The target is the kringle domain of human hepatocyte growth factor: CIIGKGRSYKGTVSITKSGIKCQPWSSMIPHEHSFLPSSYRGKDLQENYCRNPRGEEGGPWCFTSNPEVRYEVCDIPQC

The starting antibody Fv has heavy (HC) and light (LC) chains, each numbered sequentially: VH: EVQLVQSGAEVKKPGESLKISCKGSGYTFTQYWIGWVRQMPGKGLEWMGIILPDISLTRYSPSFQGQVTISADKSITTAYLQWSSLKASDTAMYYCARFEDSPTLPGYDLWGQGTLVTVSS VL: DIVMTQTPLSSPVTLGQPASISCRSSQSLVGLNGINFLSWLQQRPGQPPRLLIYEASNRFSGVPDRFSGSGAGTDFTLKISRVEAEDVGVYYCMQLRQKPYTFGGGTKVEIK

Here is the predicted structure of the unmutated complex.
Amino acid sequence: CIIGKGRSYKGTVSITKSGIKCQPWSSMIPHEHSFLPSSYRGKDLQENYCRNPRGEEGGPWCFTSNPEVRYEVCDIPQC
Amino acid sequence: EVQLVQSGAEVKKPGESLKISCKGSGYTFTQYWIGWVRQMPGKGLEWMGIILPDISLTRYSPSFQGQVTISADKSITTAYLQWSSLKASDTAMYYCARFEDSPTLPGYDLWGQGTLVTVSS
Amino acid sequence: DIVMTQTPLSSPVTLGQPASISCRSSQSLVGLNGINFLSWLQQRPGQPPRLLIYEASNRFSGVPDRFSGSGAGTDFTLKISRVEAEDVGVYYCMQLRQKPYTFGGGTKVEIK
């Protein structure tokens, strides 16, 4: 579950709200991006887990494994 | 203060090499891309390419591939644009810009002041 | 490459009157999630460009509400509801749908 905007969420949900598998944060395929684990120490950009490193209003999100959908929020319940 | 500060104006002759710089400060340099944009005198803007300094991942516009080198040194928060042999047609203003690719703040949200490069015989 | 076409090339405007700038892309700029990857930039005389509008319609921080963006797909519009003297400059649309990123040719807004 998340508190607030989920800035500190460290769970293992790895699927977006529409059911798309998340792209790993360390990968640039299919989407090239700036959210690398080495660039966001302490934000736990691990594997392909949904995270909210900058506190986006929509809560935890990920880059998706679908090349046609760059990112999408994840459906993670509030605590 | 969050800013990009570029190196000063350059006056060069054809055939000379040049490396201009773009130093970022006031933000975490490795969390953003740095792009380079050319503006020829009296003309519009042209996207030259982009680099992610953390891993030196670089992408060029086809029009500039092989014509310039984009690089970065993250230890001094600086990106570079480099020519091995300048041409008169390289005379232009060159801007660096920070690229924000987060879900809510997209695109080129911070620009350097520009570096005027003049190449003449 | 996605070609961006801006009209008009020049837009002389009386102070306090509206201005409207059109941008058309050779390919759709909309992703499957409905986001249009279109930005508007302003370049005042002697200054670097600055971001005005992102995702076709969202004002960037610090941009006055007299600037608005609209449109979708291949046709986009920037409007200035009441032109002020400080709005003089060249306005560019820019697509961020795919690399290489490309700009429109620019529209010069000036006071007549």

All structures and changes in binding are computed predictions, with no measurement to confirm them.

What happens if we change HC Thr30 to Asn, HC Tyr32 to Gln and HC Pro103 to Asn?

Prediction: The modelled interaction gets much weaker. HC Asn30 loses a backbone hydrogen bond to target Ser39, and HC Gln32 only grazes target Arg54, where the ring used to rest. In CDR-H3, HC Asn103 bonds to target Glu57's backbone but abandons target Tyr71. The starting design remains the current lead.

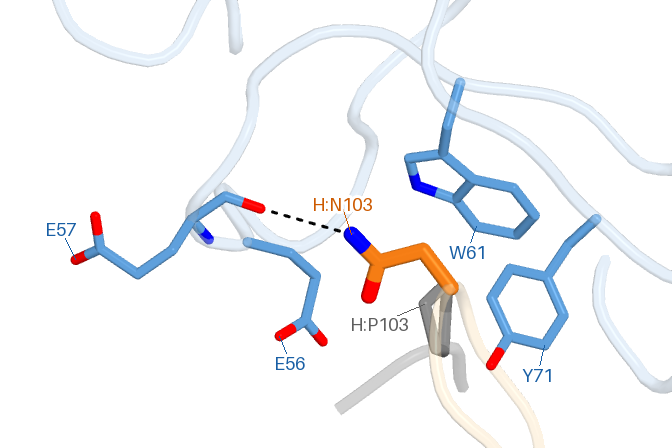
HC Pro103 to Asn (old side chain gray, new orange) with target Glu56, Glu57, Trp61 and Tyr71 (blue). Each close-up shows one of several predicted models, with close polar atoms joined by dashes; some don't hold up in repeat predictions, and the text doesn't count them.

How about HC Thr30 to Ile, HC Trp33 to Phe and HC Asp54 to Glu?

Prediction: These mutations are expected to help, and all carry forward. HC Ile30 adds packing against target Ser39, while the smaller HC Phe33 ring shifts from target Glu32 and His33 to His33 and Ser34. In CDR-H2, HC Glu54 keeps the hydrogen bond to target Ser38 but drops the one to Ser39.

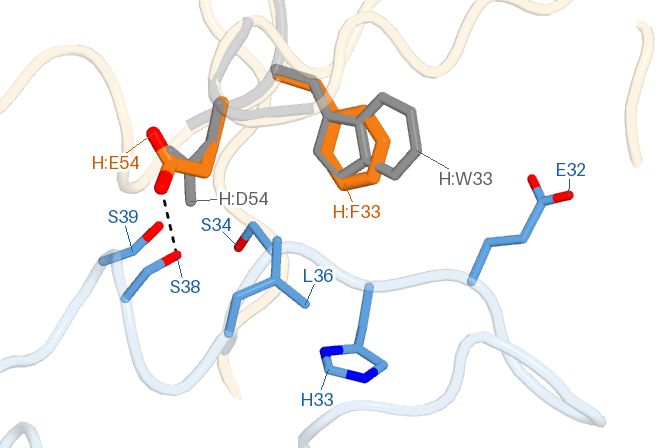
HC Asp54 to Glu and HC Trp33 to Phe, with target Glu32, His33, Ser34, Ser38 and Ser39.

What do we get from HC Pro103 to Tyr with LC Leu32 to Phe?

Prediction: The pair is inferior by the score and is dropped. HC Tyr103 extends its reach to target Glu72 and Val73, and LC Phe32 keeps the same partners, but HC Tyr32 loses a hydrogen bond to target Arg54. Perhaps proline's rigidity matters more than added surface.

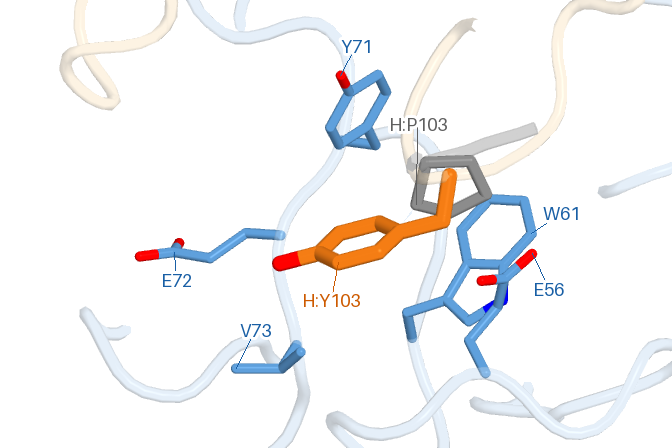
HC Pro103 to Tyr, with target Trp61, Tyr71, Glu72 and Val73.

Where do HC Thr104 to Asp and LC Gly31 to Glu take us?

Prediction: The modelled interaction gets slightly stronger, making this the current lead. Where glycine had no steady contact, LC Glu31 in CDR-L1 lies along target Glu68, Val69 and Arg70, bonding to the arginine's backbone. That may outweigh a cost at HC Asp104, which trades a hydrogen bond to target Glu56 for a close approach of like charges.

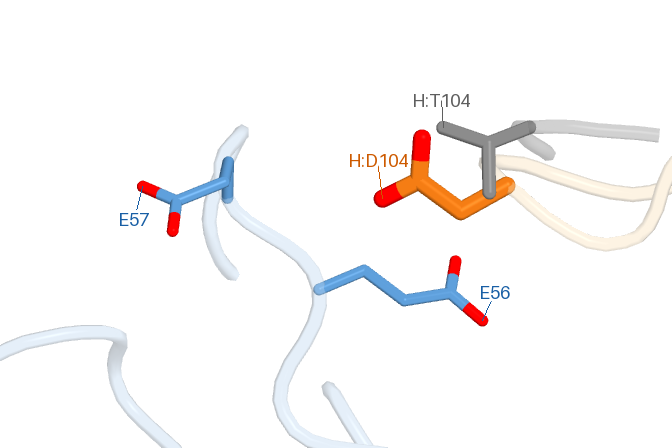
HC Thr104 to Asp, with target Glu56 and Glu57.

What follows from HC Gln31 to Glu, HC Glu54 to Asp and HC Thr58 to Ile?

Prediction: This set is expected to hurt badly and is discarded. HC Glu31 forms a salt bridge with target Arg54 but loses the bond to target Ser39's backbone. HC Asp54 bonds to that serine but leaves target Leu36, and HC Ile58 has no steady target contact. These exchanges hardly explain so large a drop.

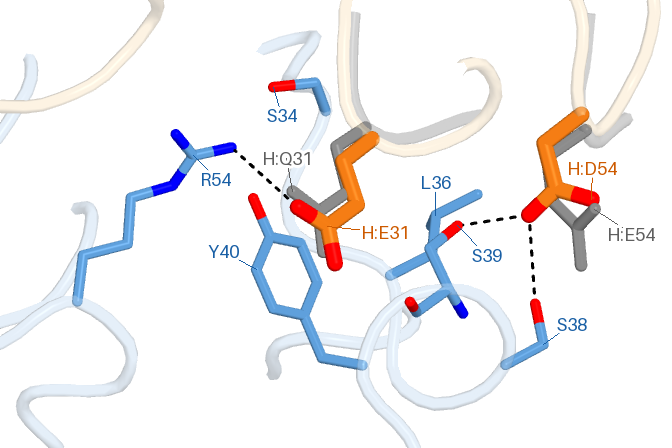
HC Gln31 to Glu and HC Glu54 to Asp, with target Leu36, Ser39 and Arg54.

How does the design respond to HC Glu100 to Asp and LC Ile35 to Lys?

Prediction: It is slightly superior by the score, and both mutations stay. The shorter HC Asp100 leaves target Ser34, Phe35 and Arg70 to pair with target Arg54, plausibly giving it and HC Asp101 an arginine each. LC Lys35 rests against target Tyr71, as isoleucine did.

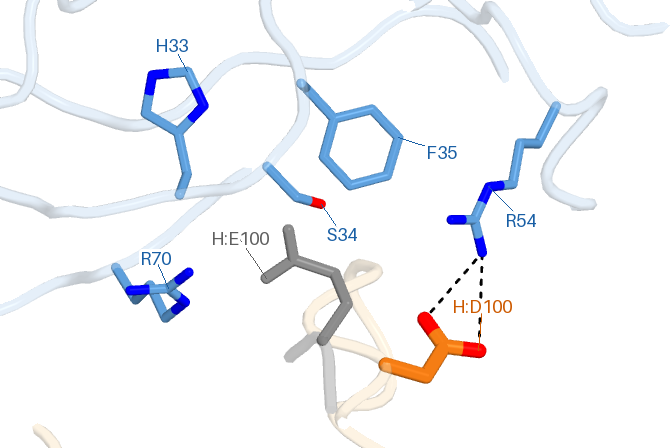
HC Glu100 to Asp, with target Ser34, Phe35, Arg54 and Arg70.

What if we return HC Ile30 to Thr and HC Glu54 to Asp?

Prediction: Modelled binding is about the same, so the current lead stands. HC Thr30 gives up packing against target Ser39, while HC Asp54 regains a hydrogen bond to it. This hints that HC Phe33 drove the second round's gain, though it is never tested alone.

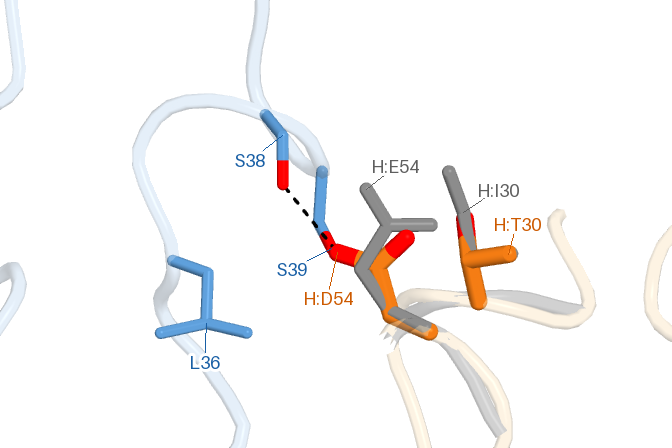
HC Glu54 to Asp and HC Ile30 to Thr, with target Leu36, Ser38 and Ser39.

What comes of HC Ile30 to Tyr with HC Leu52 to Gln?

Prediction: Little changes by the score, and neither is kept. HC Gln52 touches target Ser34 just as leucine did. HC Tyr30 preserves both the packing and the hydrogen bond with target Ser39, a bond made by the binder's backbone and so open to various side chains.

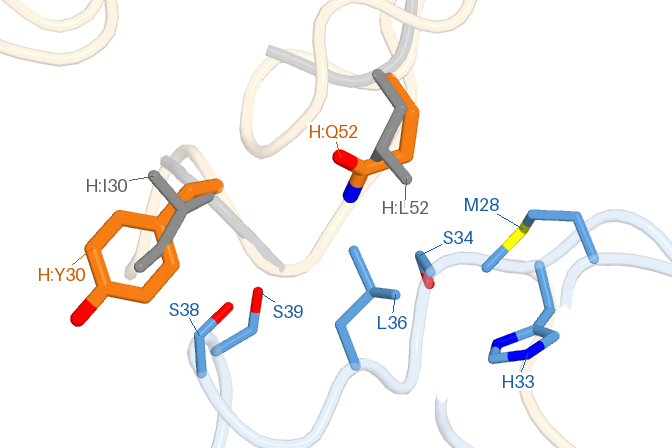
HC Ile30 to Tyr and HC Leu52 to Gln, with target Ser34, Leu36 and Ser39.

How do HC Asp101 to Tyr and HC Ser102 to Gln fare?

Prediction: They are far inferior by the score and are set aside. HC Tyr101 still touches target Arg70 but forfeits the salt bridge, the hydrogen bonds to target Ser34 and the packing against target His33 and Phe35. A new bond from HC Gln102 to that serine apparently cannot replace the compact acid's network.

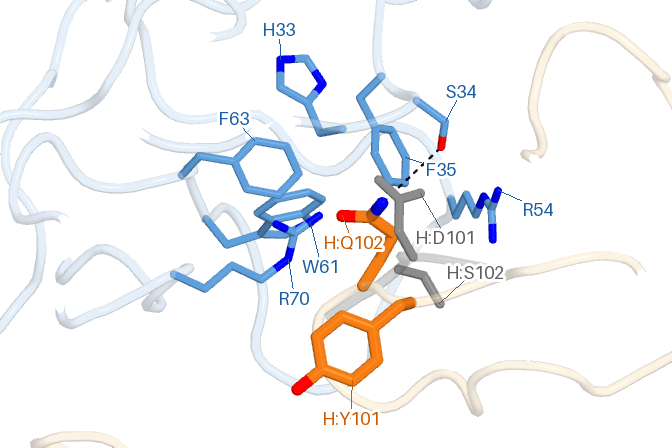
HC Ser102 to Gln and HC Asp101 to Tyr, with target His33, Ser34, Phe35 and Arg70.

What would you expect of HC Ile30 to Tyr with LC Glu31 to His?

Prediction: The modelled interaction holds roughly steady, and the current lead stays. HC Tyr30 again keeps its hold on target Ser39. LC His31 retains the bond to target Arg70's backbone and adds one to target Glu68's, suggesting that hydrogen bonding matters more here than negative charge.

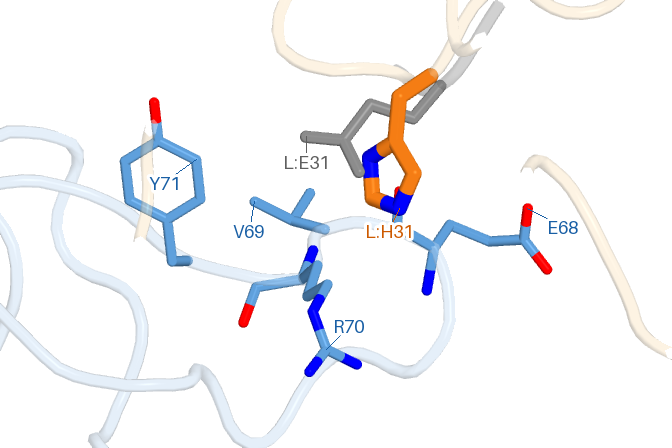
LC Glu31 to His, with target Glu68, Val69 and Arg70.

And HC Glu54 to Thr, HC Arg59 to Met and LC Glu31 to Val?

Prediction: Together they are expected to hurt, so none is adopted. HC Met59 touches target Glu32 without the charge for a salt bridge, and nonpolar LC Val31 loses the bond to target Arg70's backbone. HC Thr54 merely moves its hydrogen bond from target Ser38 to Ser39, making the other two likelier causes.

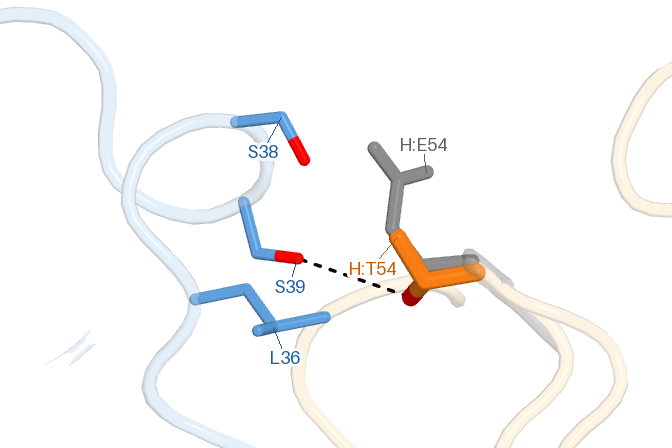
HC Glu54 to Thr, with target Leu36, Ser38 and Ser39.

What is the effect of HC Ile30 to Thr with HC Gln31 to Glu?

Prediction: This round is about level by the score, leaving the current lead in place. Both positions lose packing against target Ser39. HC Glu31 also loses its bond there, but its backbone gains one to target Arg54. The fifth round's drop may therefore reflect HC Ile58, that combination or the earlier background.

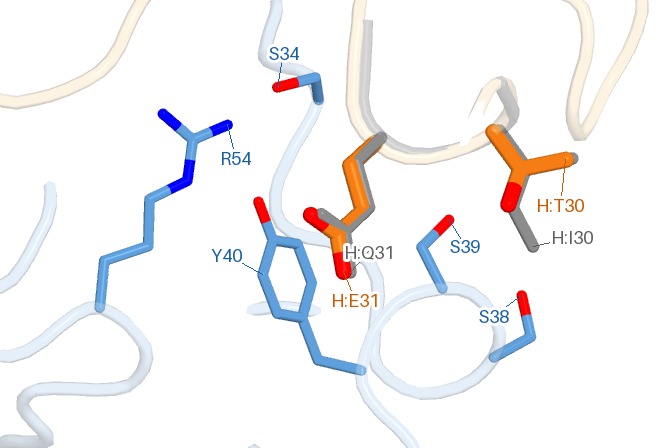
HC Gln31 to Glu and HC Ile30 to Thr, with target Ser39, Tyr40 and Arg54.

What about HC Ile30 to Thr, HC Gln31 to Gly and LC Lys35 to Ile?

Prediction: The modelled interaction gets weaker, and the set is dropped. HC Gly31 keeps its backbone bond to target Ser34 but has no side chain to reach target Ser39 and Tyr40. That probably contributes, since HC Thr30 is tolerated elsewhere. LC Ile35 still touches target Tyr71, though it may share the blame.

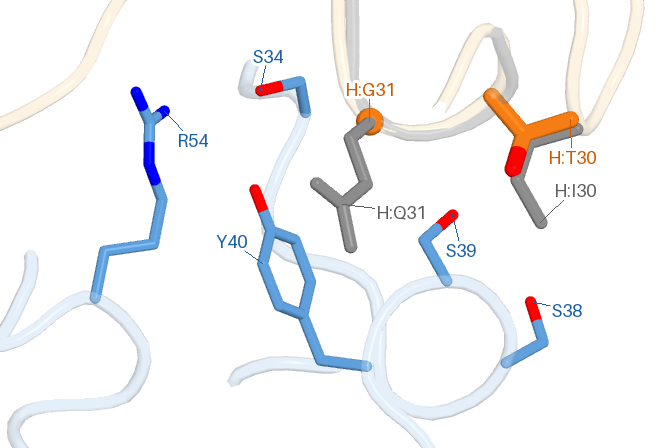
HC Gln31 to Gly and HC Ile30 to Thr, with target Ser34, Ser39 and Tyr40.

How do HC Tyr32 to Thr and HC Asp101 to His play out?

Prediction: They are expected to hurt greatly, and neither is retained. HC His101 hydrogen-bonds to target Ser34 and Arg70 but lacks the salt bridge, while the short HC Thr32 scarcely reaches target Arg54. A looser grip on both arginines is the likely cause.

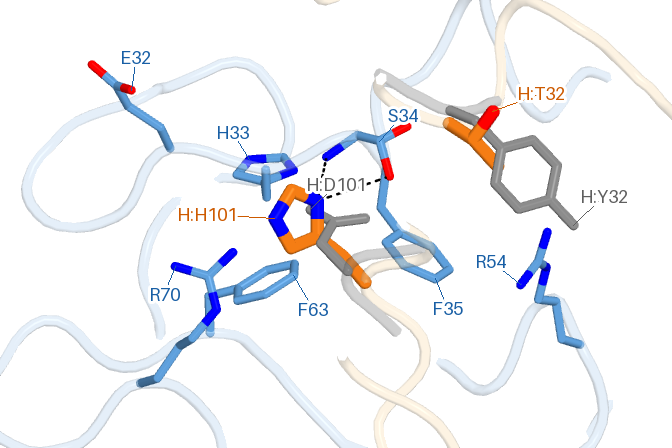
HC Asp101 to His and HC Tyr32 to Thr, with target Ser34, Arg54 and Arg70.

The best design comes from the sixth round and is far superior to the start by the score, with a confidently predicted interface. It carries HC Ile30, Phe33, Glu54, Asp100 and Asp104, plus LC Glu31 and Lys35: VH: EVQLVQSGAEVKKPGESLKISCKGSGYTFIQYFIGWVRQMPGKGLEWMGIILPEISLTRYSPSFQGQVTISADKSITTAYLQWSSLKASDTAMYYCARFDDSPDLPGYDLWGQGTLVTVSS VL: DIVMTQTPLSSPVTLGQPASISCRSSQSLVELNGKNFLSWLQQRPGQPPRLLIYEASNRFSGVPDRFSGSGAGTDFTLKISRVEAEDVGVYYCMQLRQKPYTFGGGTKVEIK

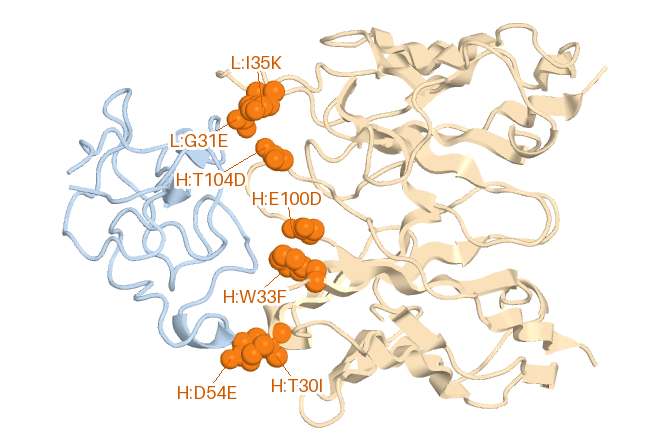
The final complex, with the target pale blue, the binder pale orange and side chains that differ from the start as orange spheres.

What, then, does this target want? The predictions favor complementary charges: HC Asp101 facing target Arg70 while bonding to target Ser34, HC Asp100 facing target Arg54, and HC Arg59 facing target Glu32. They also favor HC Tyr32's ring against target Arg54, HC Phe33 beside target His33, and compact HC Pro103 against target Trp61 and Tyr71. Polar side chains with some reach suit HC position 31 (Gln or Glu) and LC position 31 (Glu or His).

HC position 30 accepts Thr, Ile or Tyr, and HC position 54 either acid. The changes to avoid appear to be replacing HC Asp101, Pro103 or Arg59, shrinking HC Tyr32 or Gln31, and losing the hydrogen bond at LC position 31. Because every round combines mutations, each of these preferences remains an inference.